Substitutions in a nanobody designed against the ribonuclease P protein

The target was the protein component of ribonuclease P from Thermotogota, part of the enzyme that matures the 5′ ends of transfer RNAs. Its binding site combined hydrophobic side chains on β-strands with flanking helices and loops rich in charged residues.

Target sequence: MKRFSLSKNERLRLTKDFERVFREGKMLQNEFFTVIFAKNNLGYSRLGIIVKKKFGKAHDRNKVKRWIREIFRHHKVNFKEGYDVLVIPRKTLSVEFHNVDFHRIKDSLIPLFEEMEKS

Starting nanobody (VHH) sequence: EVQLLESGGGEVQPGGSLRLSCAASGFTLGSYSMSWYRQAPGKQREWVSTIFDDGIPTYAESVKGRFTISRDNAKNTLYLQMSSLRAEDTAVYYCARNMRRRRGGIPVAELDVWGQGTLVTVKP

Here is the predicted structure of the unmutated complex.
């Protein structure tokens, strides 16, 4: 029954929820990613991903989304609280995307999730 | 001293246009993610739009297609071009700065500087 790495209720998709994260959330940023997050009261975490068309071709945009979901799905078991989390690949990642692999992306994104957990 | 000053508000008819400006001093605006928020009387402040430090814009669904966030780094000024204005757009509009990222490490990011606001009134 686990065709998808995230269940429907674990997706940040409602307009009000995106807007709440921008309104109340904290921003963490490194070379490749911006992460915006806010605590929720749901008992589980939700993920939203924004990839601009300028990032690359549709295949590349779908690939980076898939990698972000995989990393989130495996790391979310370490979260002590429920977070609404918005992940946004930066232009520097789009420029380097052909030269990075999954492990490089994971090594970039995990520290942002770990810093989120300390909040 | 870090300051943000909004201007360009006023009264407008439904369907009209306004351009809001946010002049920044004491910091380089292009080095930060910058946002517009608005607050109608008796309501919670709501997010309108953000332009990230790499120039990527994003918008609240209620304004997408009608509002455009931009900046002019030479003038150190953030803009919000508003068109197709509606009565529900009536609010005090604020610009705000997110905290700057430090040495390749993980910053604590929050909205740390706000302007005083500019009132936009769309007649019923």
């Amino acid at each position: 029954m686990k065709r998808f790495s995230l269940s429907k209720n674990e997706r940040l998709r409602l307009t009000k929820d995106f807007e709440r994260v921008f309104r109340e959330g904290k921003m963490l940023q490194n070379e490749f990613f911006t992460v915006i997050f806010a605590k929720n009261n749901l008992g589980y975490s939700r993920l939203g991903i924004i990839v601009k068309k300028k990032f690359g071709k549709a295949h590349d945009r779908n690939k980076v989304k898939r990698w972000i979901r995989e990393i989130f799905r495996h790391h979310k078991v370490n979260f002590k609280e429920g977070y609404d989390v918005l992940v946004i690949p930066r232009k520097t990642l789009s420029v380097e995307f052909h030269n990075v692999d999954f492990h490089r992306i994971k090594d970039s994104l995990i520290p942002l999730f770990e810093e989120m957990e300390k909040s | 001293e870090v300051q943000l000053l909004e201007s360009g508000g006023g009264e407008v008819q439904p369907g009209g246009s306004l351009r809001l400006s946010c002049a920044a001093s004491g910091f380089t605006l292009g080095s930060y993610s910058m946002s517009w928020y608005r607050q109608a009387p008796g309501k919670q402040r709501e997010w309108v739009s953000t332009i990230f430090d790499d120039g990527i814009p994003t918008y609240a669904e209620s304004v997408k297609g009608r509002f455009t966030i931009s900046r002019d780094n030479a003038k150190n000024t953030l803009y919000l071009q508003m068109s197709s204005l509606r009565a529900e757009d009536t609010a005090v509009y604020y610009c705000a700065r997110n905290m700057r990222r430090r040495r390749g490490g993980i910053p604590v990011a929050e909205l740390d500087v706000w302007g005083q606001g500019t009132l936009v009134t769309v007649k019923p």

Residues were numbered sequentially along each chain, not by an antibody scheme. In the starting model, the binder's second complementarity-determining region (CDR2) covered a hydrophobic patch formed by target F22, M27, I36 and I88 and reached the basic residues K52, R90 and K91. CDR3 lay along the target strand carrying M27 and Q29 and touched the helix bearing P111, L112 and E115, while the framework met target T15, E19 and F22.

All structures and changes in binding were computed, and none was measured in the laboratory. Each trial made one mutation in the current lead, the best design up to that point, and was judged against it.

1. F52->L altered a CDR2 residue whose ring rested against target F22, M27, I36 and I88. The predicted effect on affinity was strongly detrimental, and the starting design remained the lead. The variant could not be placed reliably on the target, so its contacts were unknown. Leucine is also hydrophobic, but its shorter, branched side chain may have fitted this patch poorly.

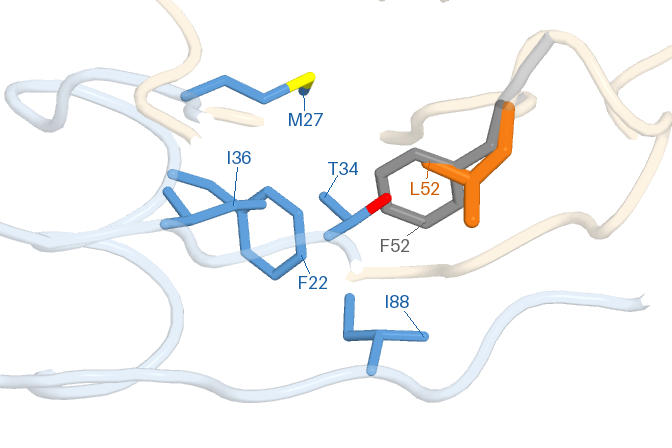
F52->L, with the variant laid onto the earlier design's pose, showing the old side chain in gray, the new one in orange and target F22, M27, T34, I36 and I88 in blue. In every panel, a dashed line is a polar contact in that particular model; only those that persist from model to model count as bonds in the text.

2. T58->F replaced a CDR2 threonine that touched only target F22. When it was introduced, the predictions showed much tighter binding, and the variant became the current lead. F58 retained the contact with F22 and added target I50, K52 and I88. In the framework, Q44 gained a contact with target R23, while A60 lost one with target E19. The large ring probably buried nonpolar surface that threonine was too small to reach.

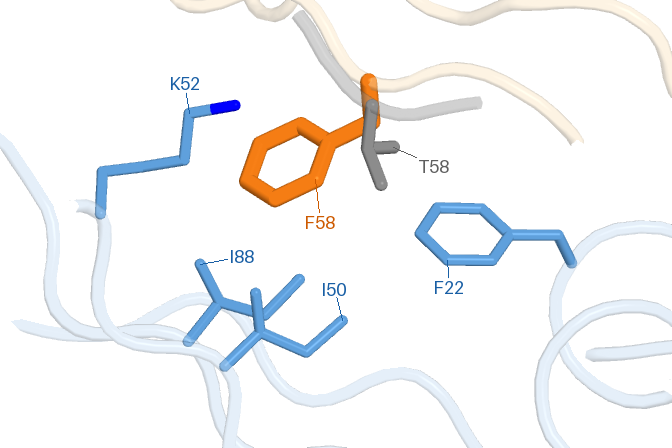
T58->F beside target F22, I50, K52 and I88.

3. I56->D changed a CDR2 isoleucine that lay against target K52. The mutation was predicted to favor complex formation and was carried forward. D56 still touched K52 and formed salt bridges with both K52 and K54, while binder D54 gained a salt bridge with target R90 and a backbone hydrogen bond to target K91. A polar side chain probably suited this lysine-rich rim better than a hydrophobic one, although this trial alone could not show whether the charge was necessary.

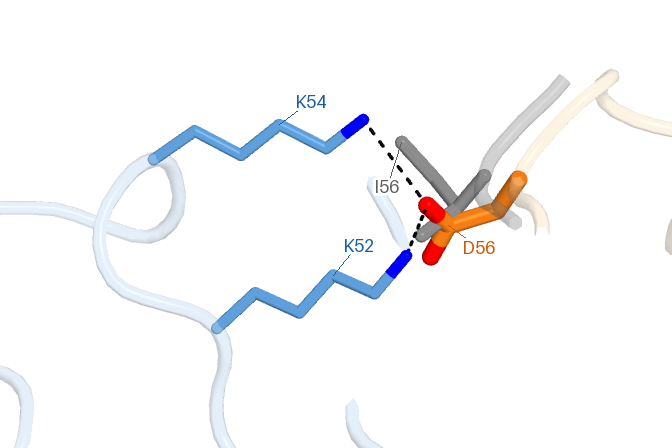
I56->D beside target K52 and K54.

4. F52->Y added a hydroxyl to the CDR2 ring, which in the current lead contacted target M27, T34 and I88. The binder bearing it was predicted to hold the target far less well than the lead, and F52 was retained. No dependable model of the complex emerged. The hydroxyl may have crowded the patch or been buried without a hydrogen-bonding partner, either of which is costly in a nonpolar site.

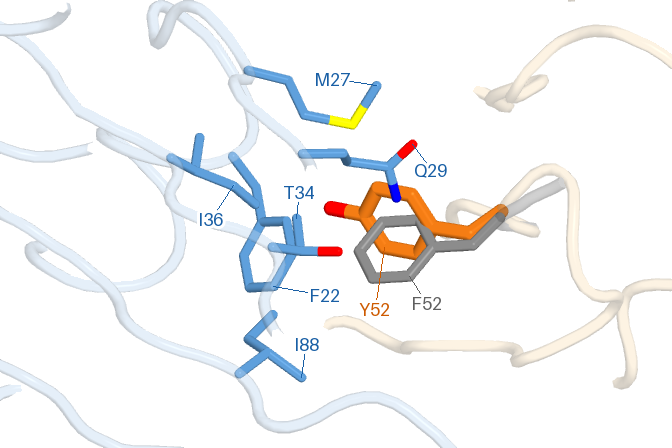
F52->Y among target F22, M27, Q29, T34, I36 and I88.

5. S33->D placed an acid in CDR1, where serine touched target M27. Its computed effect on affinity was severely detrimental, and the mutation was discarded. With the variant's position on the target uncertain, no new contacts could be assigned. One plausible cause was the cost of stripping water from a larger, charged group next to a methionine side chain.

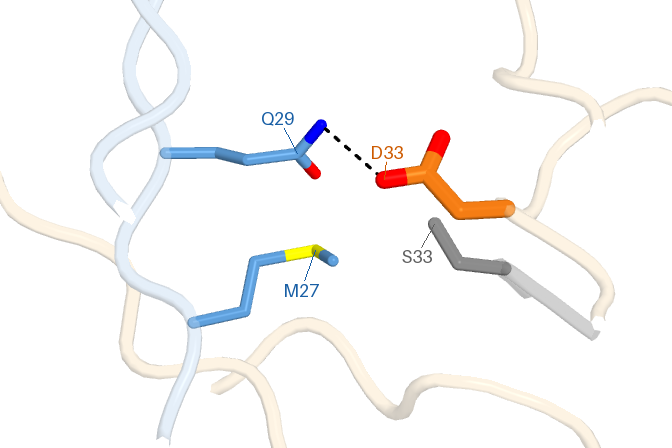
S33->D near target M27 and Q29.

6. A109->V enlarged a CDR3 residue that both touched target M27 and shared a backbone hydrogen bond with it. Introducing valine gave much looser predicted binding, so A109 stayed. V109 preserved both interactions, but three were lost elsewhere: binder S33 with target M27, binder Y37 with target R23, and the backbone hydrogen bond from binder D54 to target K91. Binder R100 also came close to the like-charged target R90. The extra bulk, at a point where the two backbones met, may have shifted the binder as a whole.

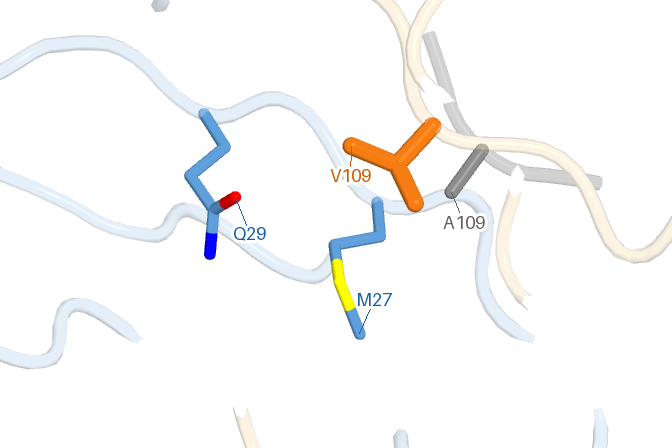
A109->V beside target M27 and Q29.

7. P107->V replaced a CDR3 proline that rested on target Q29 and was hydrogen-bonded to it, backbone to backbone. According to the prediction, the mutation favored complex formation, and it entered the current lead. V107 kept the hydrogen bond but not the packing, and binder R103 gained packing against target E115. Since valine added no contact of its own, the benefit may have come from freeing the loop from proline's conformational constraint.

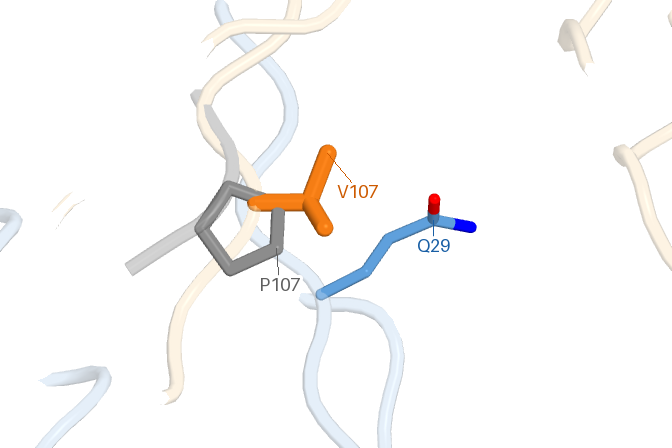
P107->V beside target Q29.

8. M99->S shortened a CDR3 residue that had no consistent contact with the target. The binder bearing it was predicted to adhere better than the current lead and took its place. S99 made no consistent contact either, so the interface did not explain the gain. An effect on the shape of the loop was possible but unproven.

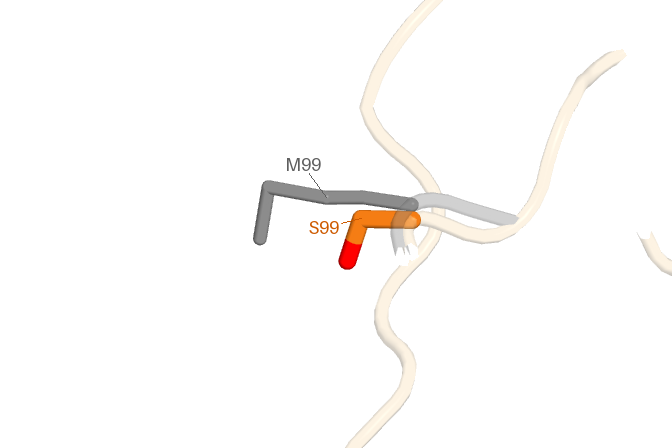
M99->S, with no target residue near enough to be drawn.

9. V107->S put a small polar residue where valine had engaged target Q29 through the backbone alone. No appreciable effect on affinity was predicted, and the lead kept V107. S107 made the same hydrogen bond, which suggested that valine's hydrophobic side chain had not been the source of its advantage over proline.

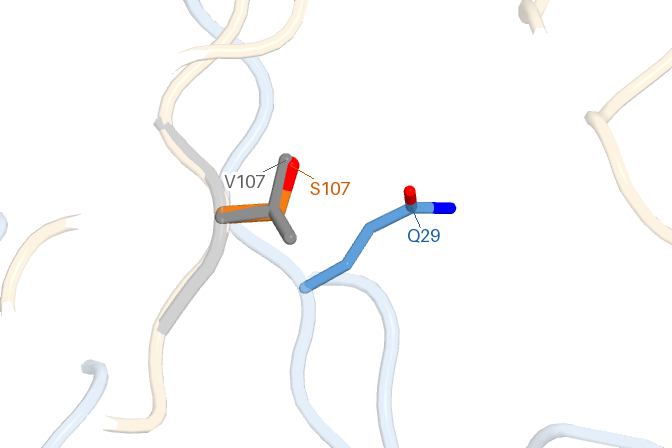
V107->S next to target Q29.

10. V107->I extended the same side chain, beside target Q29, by one carbon. With isoleucine introduced, modelled binding held steady, and the lead was unchanged. The backbone bond to Q29 persisted, and the added carbon apparently found no target surface to cover.

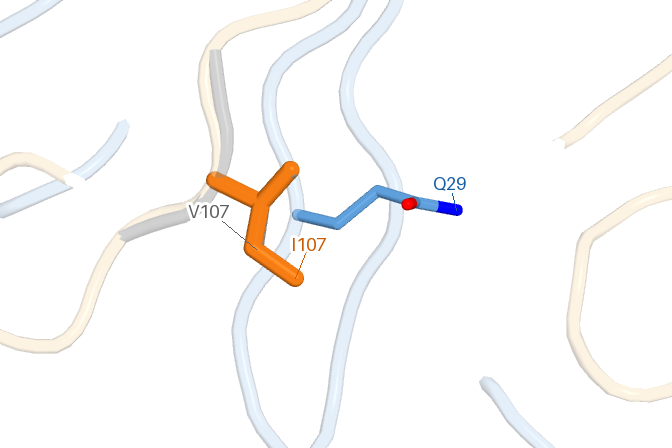
V107->I next to target Q29.

11. V107->M exchanged the branched residue paired with target Q29 for a long, flexible one. The mutation was expected to leave complex formation essentially unaffected and was not adopted. M107 again made only the main-chain hydrogen bond, so greater reach seemed to offer nothing here.

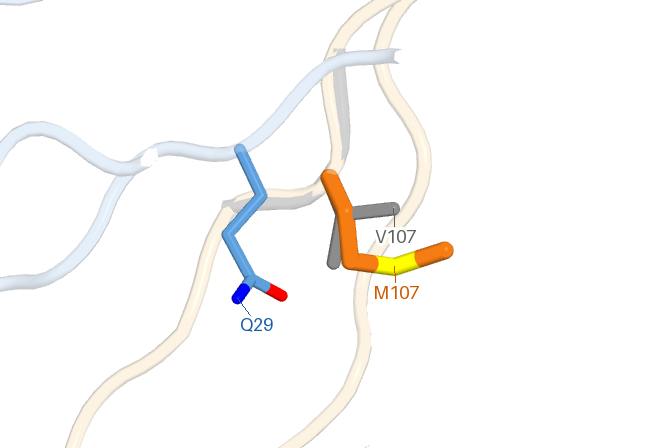
V107->M next to target Q29.

12. P57->T replaced a CDR2 proline whose backbone was hydrogen-bonded to target K52. This binder was predicted to hold the target about as well as the current lead, which kept P57. T57 maintained the bond, while binder D56 lost its packing and salt bridge with K52 and formed a salt bridge with target K91. The exchange of one lysine partner for another may have roughly balanced out.

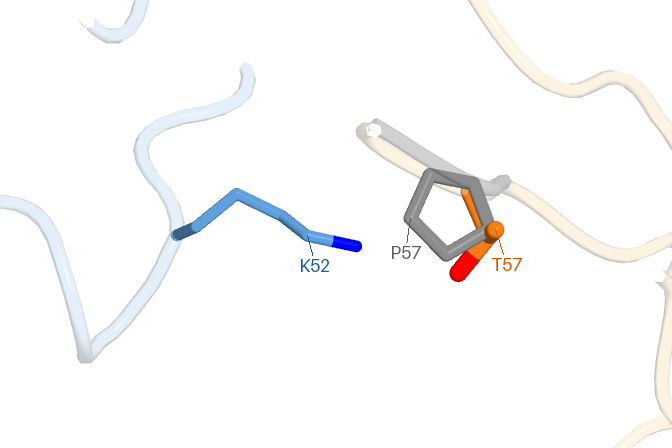
P57->T beside target K52.

13. V107->T swapped a methyl group for a hydroxyl in the residue bonded to the backbone of target Q29. The expected effect on affinity was negligible, and valine was retained. T107 preserved the hydrogen bond. The similar results for valine, serine, isoleucine, methionine and threonine supported the inference that removing proline mattered more than the choice of replacement.

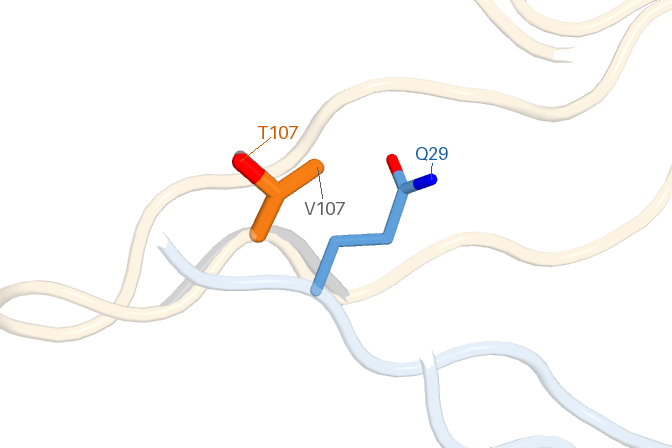
V107->T next to target Q29.

14. F52->M substituted a flexible thioether for the ring that contacted target M27, T34 and I88. On its introduction, predicted binding stayed about level, and F52 remained in the lead. M52 touched only M27. Binder D56 lost its packing against target K52, and binder R103 was no longer close to the like-charged target K118. Aromaticity thus appeared dispensable: an unbranched, nonpolar chain may have adapted to a space that suited neither leucine's branch nor tyrosine's hydroxyl.

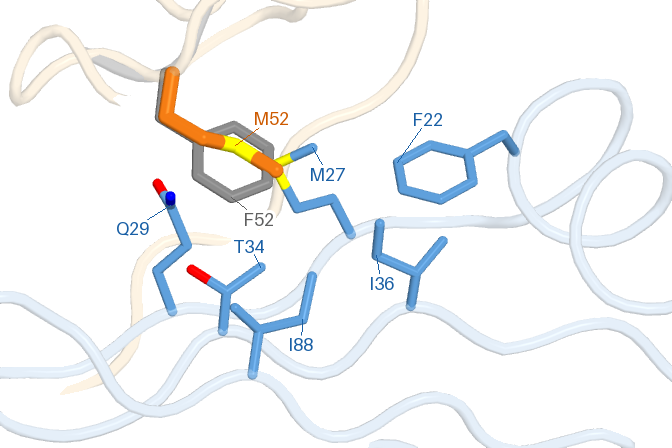
F52->M among target F22, M27, Q29, T34, I36 and I88.

15. R103->I removed a CDR3 arginine that lay against target E115, formed a salt bridge with it and sat near target K118. The mutation was predicted to leave complex formation much as it was, and it was not carried forward. I103 only grazed E115. Losing the attraction to the glutamate may have been offset by relief of the repulsion from the lysine.

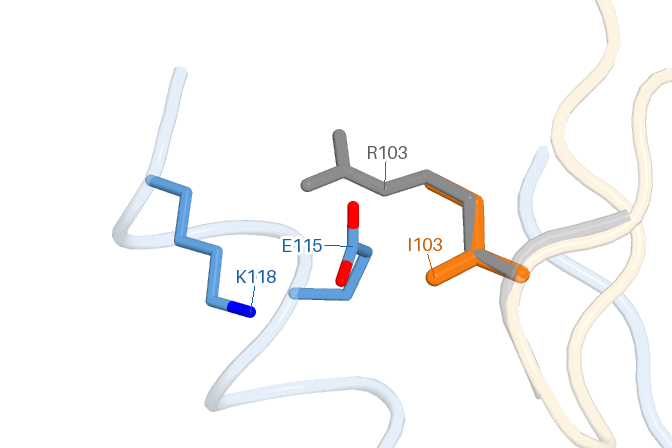
R103->I near target E115 and K118.

16. F58->Y added a hydroxyl to the CDR2 ring lying against target F22, I50, K52 and I88. The resulting binder was computed to adhere about as well as the current lead, so F58 stayed. Y58 kept the first three contacts and lost I88, and binder R103 no longer approached target K118. The ring common to both residues probably supplied most of the benefit, and this position seemed better able to accommodate a hydroxyl than position 52.

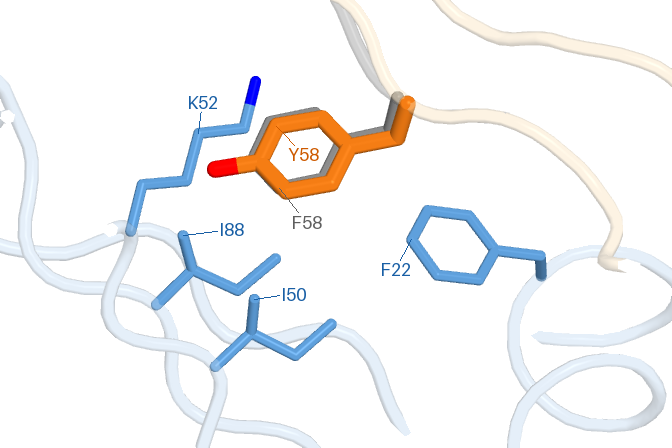
F58->Y beside target F22, I50, K52 and I88.

17. D56->Q neutralized and lengthened the CDR2 residue that touched target K52 and formed salt bridges with K52 and K54. Little or no effect on affinity was predicted, and D56 was retained. Q56 instead lay against target K91 and hydrogen-bonded to the backbone of target P89, while binder D54 gained a hydrogen bond to the backbone of K91. Negative charge therefore seemed unnecessary here, provided that the residue could make other polar interactions along the rim.

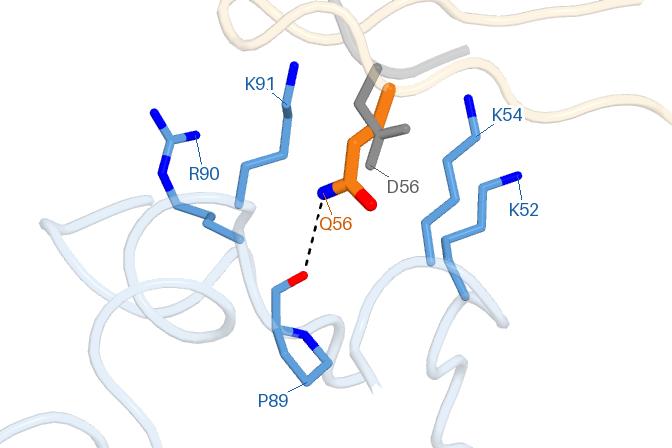
D56->Q among target K52, K54, P89, R90 and K91.

18. V108->R placed a long, basic side chain in CDR3, where valine contacted target L28 and E115. With arginine in place, the predictions showed steady binding, and the lead did not change. R108 kept the L28 contact, formed a salt bridge with E115 and hydrogen-bonded to that residue's backbone. However, it also approached the positive charge of target K26, and binder R103 lost its packing against E115. These gains and costs probably cancelled.

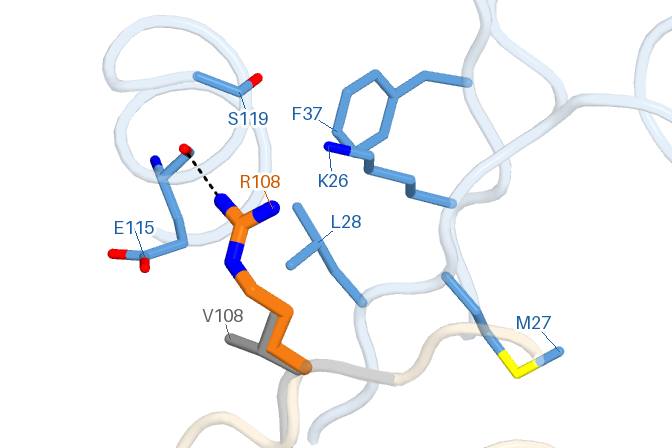
V108->R among target K26, M27, L28, F37, E115 and S119.

The best design overall was the lead established in trial 8, which carried I56->D, T58->F, M99->S and P107->V. It was predicted to bind far better than the starting design, and its interface was modelled with confidence.

Final nanobody sequence: EVQLLESGGGEVQPGGSLRLSCAASGFTLGSYSMSWYRQAPGKQREWVSTIFDDGDPFYAESVKGRFTISRDNAKNTLYLQMSSLRAEDTAVYYCARNSRRRRGGIVVAELDVWGQGTLVTVKP

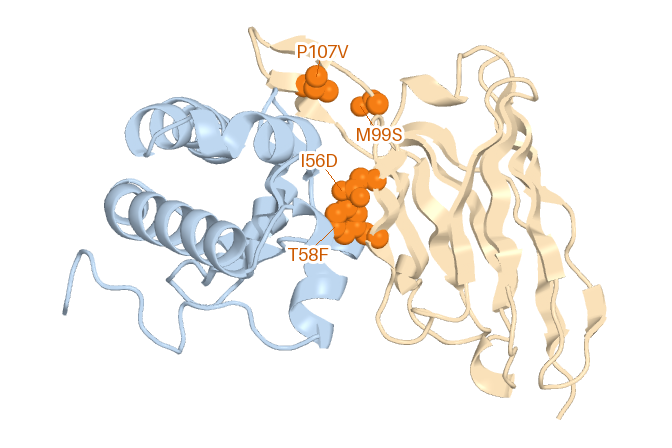
The whole final complex, with the target in pale blue, the binder in pale orange and the side chains that differ from the start as orange spheres.

Taken together, the predictions favored a binder whose CDR2 covered the hydrophobic patch around target F22, M27, I50 and I88. Binder position 58 was best served by an aromatic ring, either phenylalanine or tyrosine. Position 52 was selective about fit, accepting phenylalanine or methionine but neither leucine nor tyrosine. At the basic rim, position 56 favored a polar residue, aspartate or glutamine, over isoleucine. Framework residues Y37, Q44, W47 and E61 contacted the helical stretch from target T15 to R23, although none was varied.

In CDR3, the predictions favored backbone pairing with target M27 and Q29, with a small alanine at binder position 109 and any of the tested residues other than proline at 107. Serine was preferred to methionine at 99, for reasons the contacts did not reveal, whereas removing a positive charge at 103 or adding one at 108 brought no advantage. The region to treat most cautiously surrounded target M27, since every large predicted loss came from a binder residue that touched it. The changes to avoid there were an acid at 33, leucine or tyrosine at 52, and added bulk at 109.